# A three-helix minibinder against a TPR-like protein from Bacillariaceae

An aspartate lies at the edge of a patch of aliphatic side chains on this TPR-like protein from Bacillariaceae, offering a polar contact within a helical binding site. The binder is a 66-residue miniprotein. All structures and effects described here come from computation, with no experimental measurement.

Target sequence: MVATCYKENWSIVFDSSIQRIEEQFQPSQLDNIILLNQPLIQRDEEEEYNNSVLKKILNDVQDAQTRYGLGHEKVAVSYSALGLIRLHMQRDPEAARRCHEYALTIFREKRLAKQIATTLNDIAFCYERLNLPDVALQHYGHSLRIFESERISEDNPQLISTRRAILRMQRR

Starting binder: MDELRELMEAYAKRPPKSDKEAFRYYEEIIKDLERLLKKPLSDEERENIEALIWAYKKLAAAFSDD

Co-folded model of the target and the binder:
């Protein structure tokens, strides 16, 4: 059922999704870069002593953010990296999702199709960890449509991972 | 794991000064993290190191092709 509905609108969605991404950009979303940076080091003192590894990667992310202006794709990449750390090392999928949503906003504004698709996968995986498989499937499906529109090779690891994730979500 | 902490602390003492240095700096971090993956690790330790490798690969890519 879900797979059939999902697949029936592929070509139509691809043509309009790039246009909608551009239209969804808003100045207030760029202001959220500053807000997301402010709580990076709100940790207890004991965790900081035991997590100098986290401190290092968080500082590297923050340095990238302060080096470039708001809306720069390198800042978006730094938020994507932060999202991976939030999810996999800090076990916080909601915080991870917010980081990836912010990166997605910038990649959409810059029309960076491959980065949009990979970020949608990252968001989808956060929704898996939040136990929202229908929402995850929607994001993986959008990513797959972008990969196909960009004619990405079938042996690309991210495309393979996307197809496997769709099958996993459809078997719920 | 003390080895990962010591590695990251050593790199923290020498941050990169330019985009070209940043690319090589992150590539060196990735190489050292991949070397640590060859050691006996718990599942949690492996997941943490893999996440760091993914994150640093993203940062390194940002400085390679702009």

The aspartate is target D60, and the patch comprises V53, I57, A81, L84, I85 and M89. The binder's third helix runs across this surface, while its first two helices reach target S52, K56, R67 and Y68. Each round makes replacements in the working design, the best so far, and is compared with it.

## Round 1: A12S

A12S leaves predicted binding about the same. In the binder's first helix, alanine rests against target K56, whereas serine only grazes it. This small contact appears to contribute little.

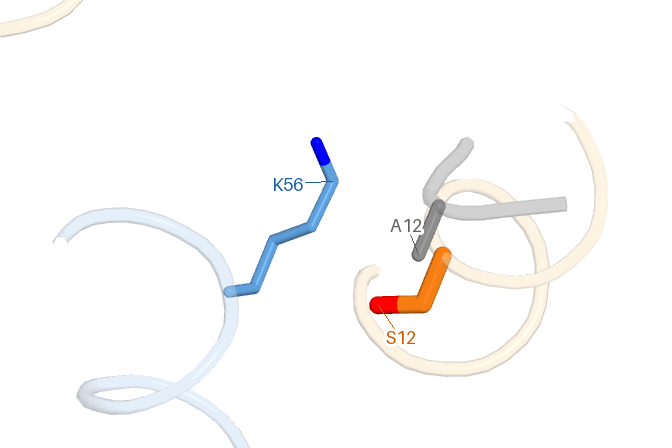
A12S beside target K56, with the old side chain in gray, the new one in orange and target residues in blue. Here and below, any dashes link polar atoms that lie close in one sampled model; some don't hold up in repeat predictions, and the text doesn't count them.

## Round 2: L52E+A62T

L52E+A62T is a poorer predicted binder. Binder L52 nestles among target V53, I57, I85 and M89. Glutamate keeps only V53 of these and hydrogen-bonds to target Y49. Binder T62 retains alanine's contacts with target K74 and V77 and adds a backbone hydrogen bond to K74. The lost hydrophobic contact at position 52 is the likelier cause, though neither replacement is isolated.

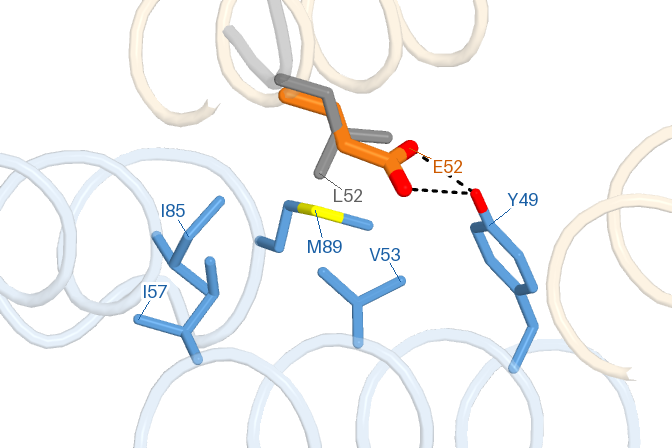
L52E with target Y49, V53, I57, I85 and M89.

## Round 3: D19N+N48F

D19N+N48F is predicted to diminish binding. Binder D19, in the second helix, has a salt bridge to target R67 and a hydrogen bond to Y68; asparagine makes only a hydrogen bond to R67. At binder position 48, phenylalanine keeps the contact with target M89 and reaches V53, but gives up the hydrogen bond to R91. Either polar loss could contribute.

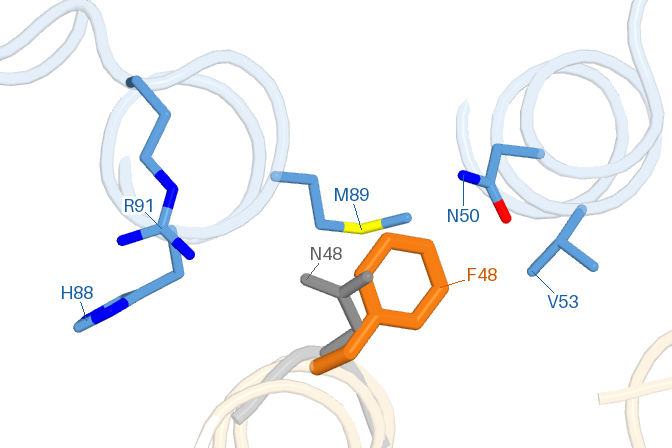
N48F among target N50, V53, H88, M89 and R91.

## Round 4: E47D+L52R

E47D+L52R brings a large predicted loss. Binder E47 originally engages target H88 and R129, and L52 covers the hydrophobic patch. The variant cannot be placed reliably, so its contacts are unknown. A long, charged arginine plausibly suits the patch badly, although the shorter acid may share the blame.

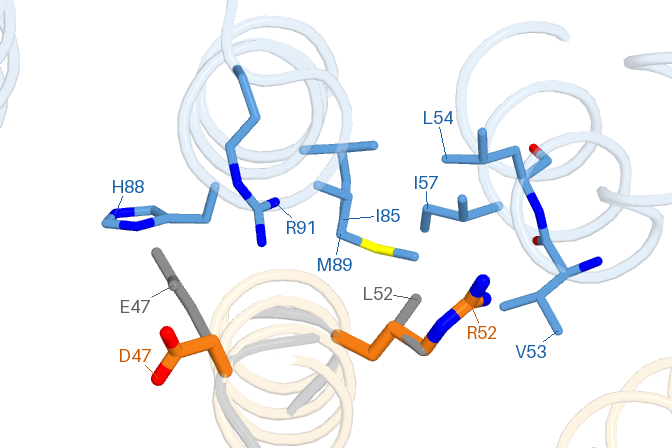
E47D+L52R laid onto the earlier design's pose, near target V53, I57, I85, H88 and M89.

## Round 5: S18T+D66R

S18T+D66R scores level with the working design. Both binder positions lie in loops. Serine and threonine alike merely brush target R67, and arginine loses the faint contact of D66 with target K74. Neither position seems to bear much of the interface.

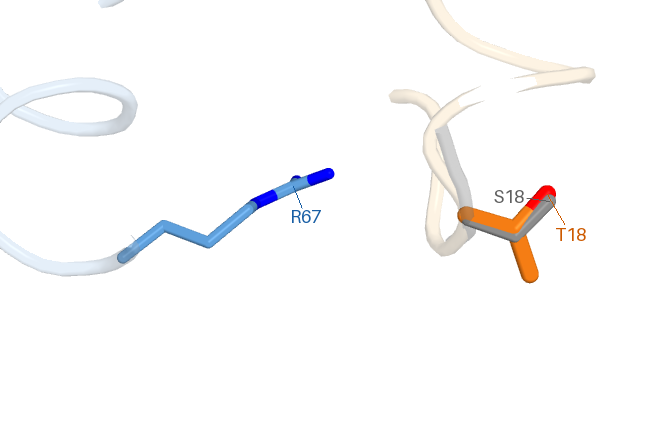
S18T beside target R67.

## Round 6: N48D+W54R

N48D+W54R has no clear effect on predicted binding. Binder D48 stays against target M89 and turns the hydrogen bond with R91 into a salt bridge. Binder R54 lies against target L84 as tryptophan does, presumably using its aliphatic stem. Both replacements may be neutral, or their effects may cancel.

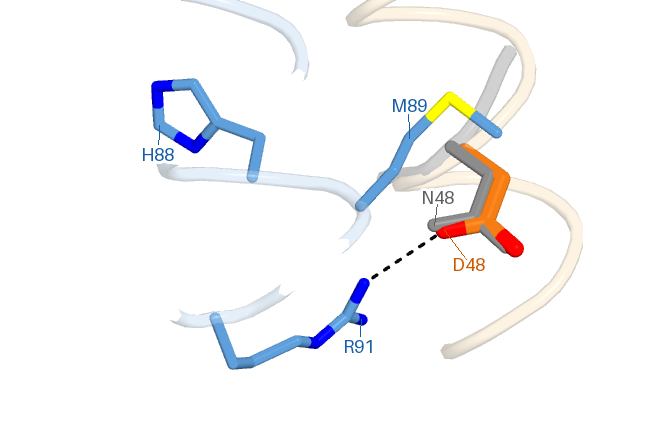
N48D with target H88, M89 and R91.

## Round 7: D19S

D19S is expected to bind about as well as the working design. Serine keeps the hydrogen bond to target Y68 but forfeits the salt bridge to R67, and binder L52 loses touch with target I57. The salt bridge appears dispensable, so its loss alone is unlikely to explain round 3.

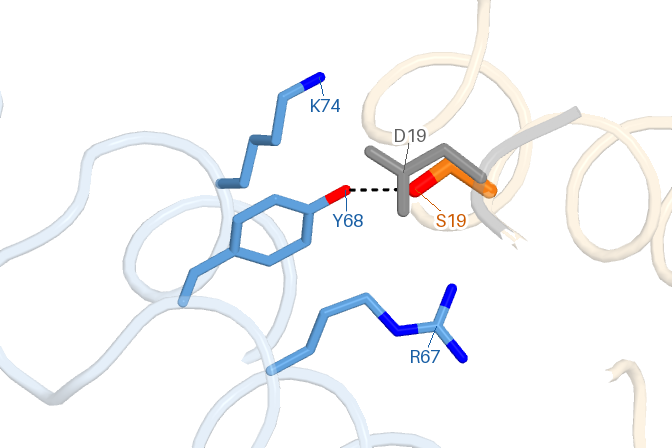
D19S near target R67, Y68 and K74.

## Round 8: F63Y

F63Y is predicted to boost binding and is carried forward. Near the end of the binder's third helix, phenylalanine lies against target Y68; tyrosine keeps that contact and also reaches K74. A hydroxyl-bearing ring may suit this partly polar edge better. The gain comes despite the loss of binder D19's salt bridge to target R67, E47's hydrogen bond to target H88 and L52's contact with target I57.

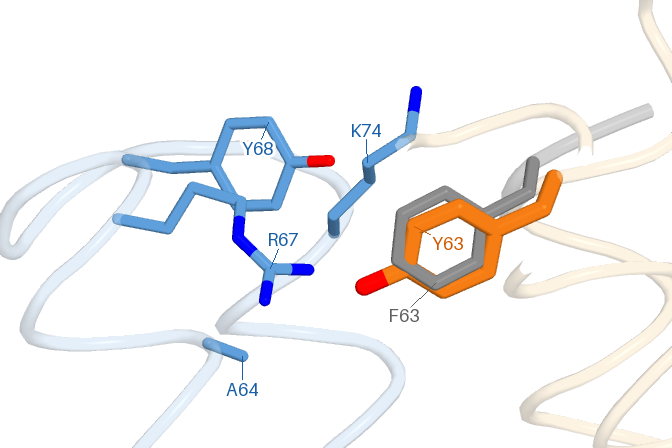
F63Y among target A64, R67, Y68 and K74.

## Round 9: Y26L+N48Y

Y26L+N48Y is expected to be a much weaker binder. Binder Y26 sits against target D60, while leucine finds no lasting partner. Binder Y48 touches target M89 as asparagine does, but neighboring L52 loses target I85. Both variants with a ring at position 48 fare worse, suggesting that bulk disturbs this region, though each carries a second replacement.

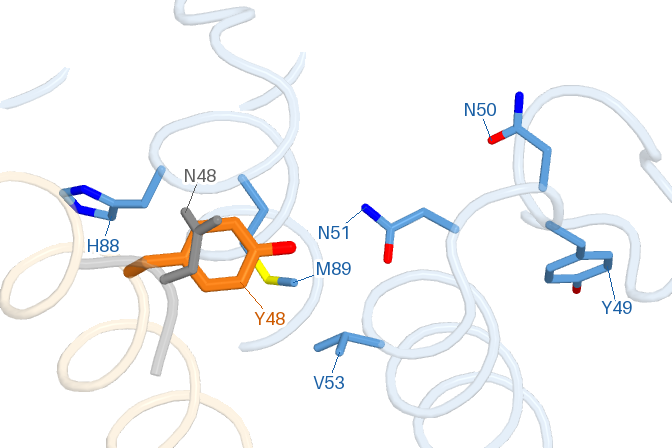
N48Y with target Y49, N50, N51, V53, H88 and M89.

## Round 10: L52K

L52K alone causes a large predicted loss. Leucine contacts target V53, I85 and M89, whereas the lysine variant has no dependable binding arrangement. Together with the glutamate and arginine variants, this suggests that the patch disfavors charge of either sign, probably because burying it costs hydration.

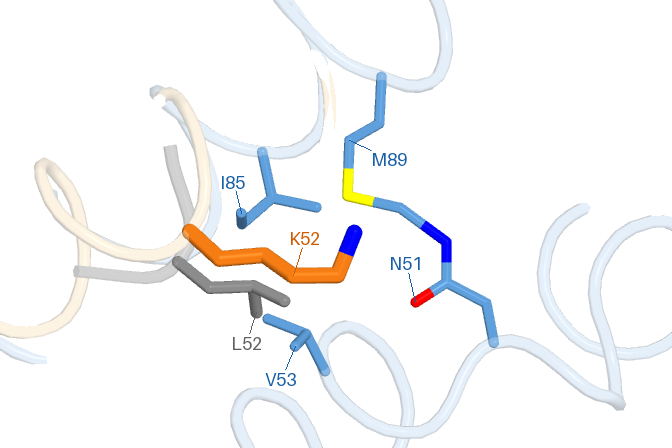
L52K near target N51, V53, I85 and M89.

## Round 11: A55K

A55K is far inferior by the score. Binder A55 fits its methyl group against target A81 and I85, and with lysine the placement of the binder becomes uncertain. The spot is probably too tight and too nonpolar for a long, charged side chain.

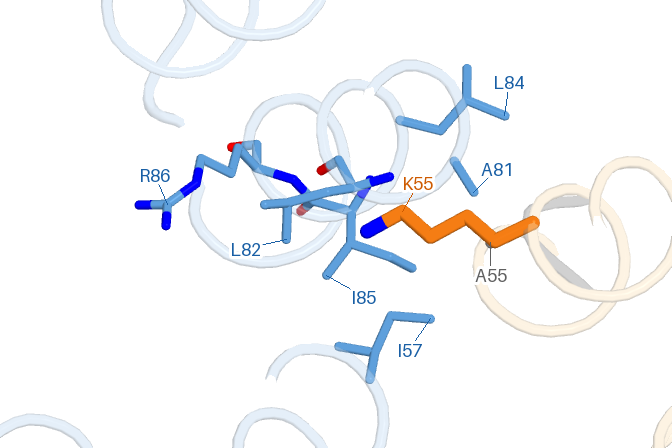
A55K laid onto the earlier design's pose, among target I57, A81, L84 and I85.

## Round 12: I29T+A55D

I29T+A55D is predicted to diminish binding sharply. Binder I29 only skims target K56, while A55 sits directly on A81 and I85; no reliable complex emerges for the variant. As with lysine, charge at position 55 is the likely problem, but threonine could also unsettle the binder's own fold.

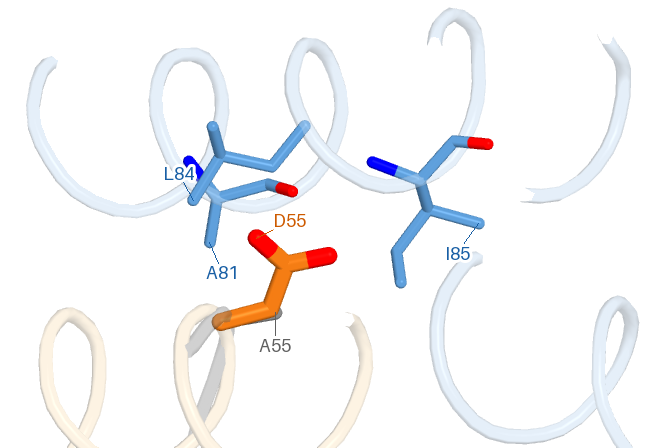
A55D laid onto the earlier design's pose, beside target A81, L84 and I85.

## Round 13: Y56F+Y63L

Y56F+Y63L is a poorer predicted binder. Lacking the hydroxyl, binder F56 loses the hydrogen bond to target D60 and lies against V53, I57 and I85. Binder L63 gives up target Y68 and K74 and scarcely reaches D60. The binder shifts, and its first helix sheds contacts with target S52, V53 and K56. The tyrosines may help fix its position, but their roles cannot be separated here.

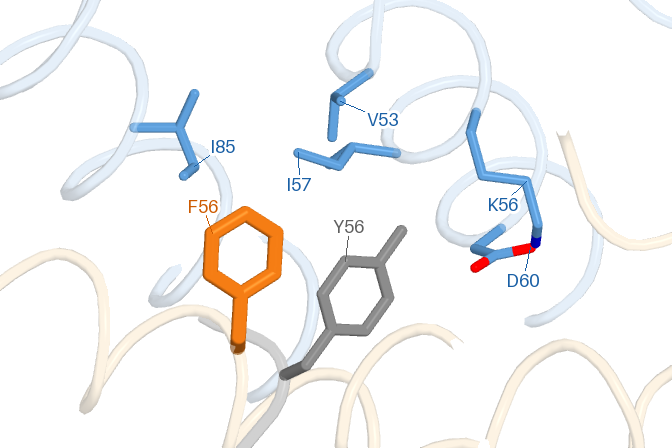
Y56F with target V53, K56, I57, D60 and I85.

## Round 14: E44D

E44D makes little difference to the score. In the binder's third helix, glutamate has only a marginal contact with target R91, whereas aspartate forms a salt bridge. As in round 6, pairing with R91 brings no clear benefit, perhaps because water competes at this rim.

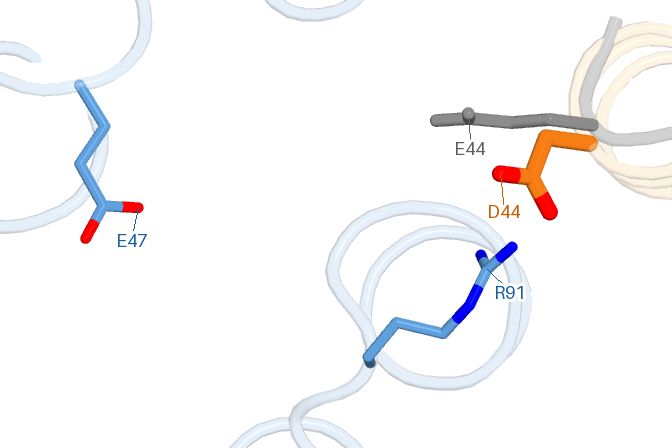
E44D near target E47 and R91.

## Round 15: E47A+K58R

E47A+K58R yields a predicted gain and enters the working design. Binder E47 by now hardly meets target H88, and alanine has no steady partner. Binder R58 keeps lysine's hydrogen bond to target S80 and contact with L84, loses close packing against S80 and A81, and adds a salt bridge to D122. Arginine's longer reach plausibly explains the gain, though it is not tested alone.

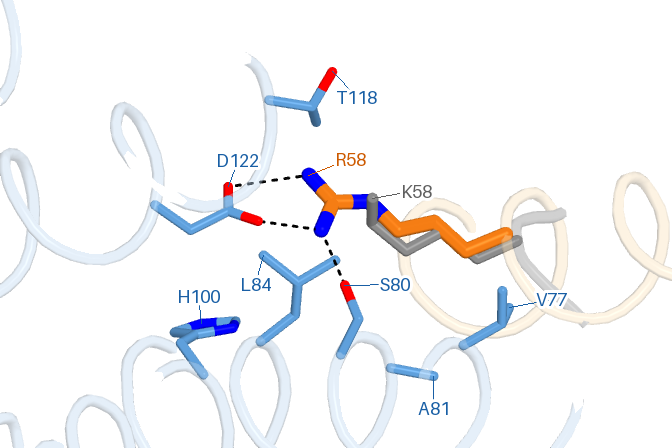
K58R with target S80, A81, L84 and D122.

## Round 16: A62E

A62E leaves predicted binding essentially unchanged. Alanine touches target V77 and makes a backbone hydrogen bond to K74. Glutamate lies against both residues but loses that bond and approaches the like-charged target E73. Added contact and repulsion may offset each other.

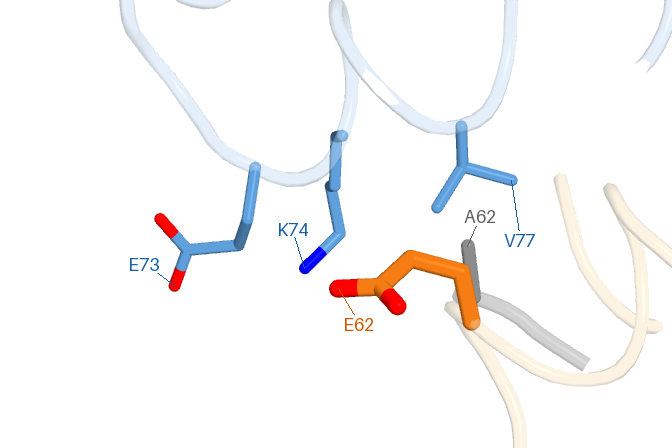
A62E beside target E73, K74 and V77.

## Round 17: A12M+K20E

A12M+K20E is expected to be a stronger binder and is kept. Binder M12 extends alanine's contact with target K56 to K55 as well, probably along the lysines' aliphatic stems, while binder A62 loses its backbone hydrogen bond to target K74. Neither lysine nor glutamate at binder position 20 holds a target contact. Methionine is the more visible explanation, but a longer-range effect of the charge reversal remains possible.

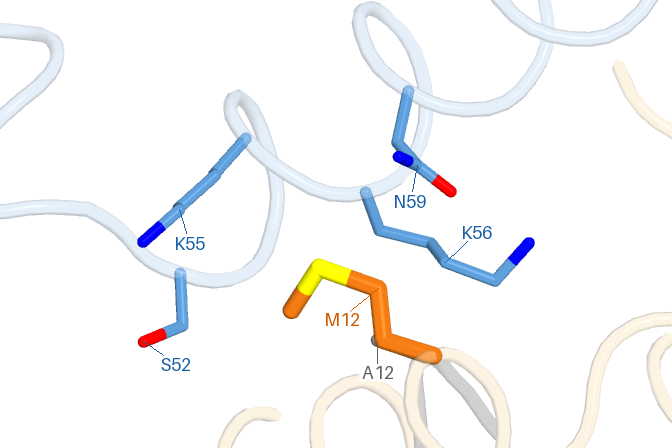
A12M with target S52, K55, K56 and N59.

## The final design

The best design combines A12M+K20E+E47A+K58R+F63Y. It is a far better predicted binder than the start, and its interface is modelled with confidence.

Final binder: MDELRELMEAYMKRPPKSDEEAFRYYEEIIKDLERLLKKPLSDEERANIEALIWAYKRLAAAYSDD

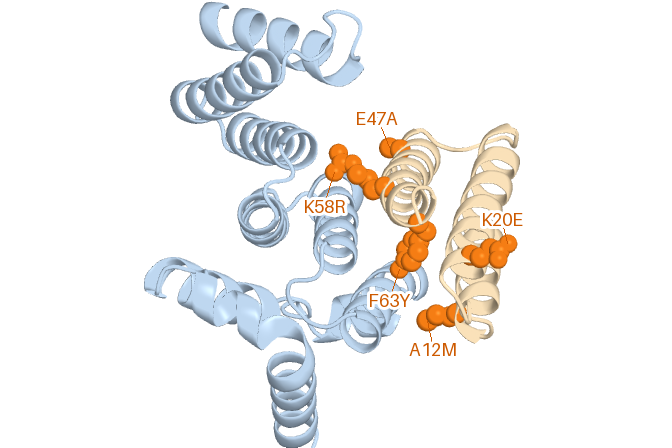
The final complex, with the target in pale blue, the binder in pale orange and side chains that differ from the start as orange spheres.

## What the target wants

The predictions favor a nonpolar center on the binder's third helix: leucine at position 52 against target V53, I85 and M89, and a small alanine at 55 against A81 and I85. Every variant with a charge at either position fares worse.

Around this center, they favor tyrosine at binder position 63 against target Y68 and K74. With less certainty, because the evidence comes from paired replacements, they favor keeping binder Y56 hydrogen-bonded to target D60, arginine at 58 to span target S80 and D122, and methionine at 12 along target K55 and K56. Replacing binder Y26 with leucine or putting an aromatic ring at 48 is best avoided, with the same caveat.

Binder positions 18, 19, 44, 54, 62 and 66 accept at least some replacements with little predicted effect, and a salt bridge to target R67 or R91 offers no clear predicted advantage.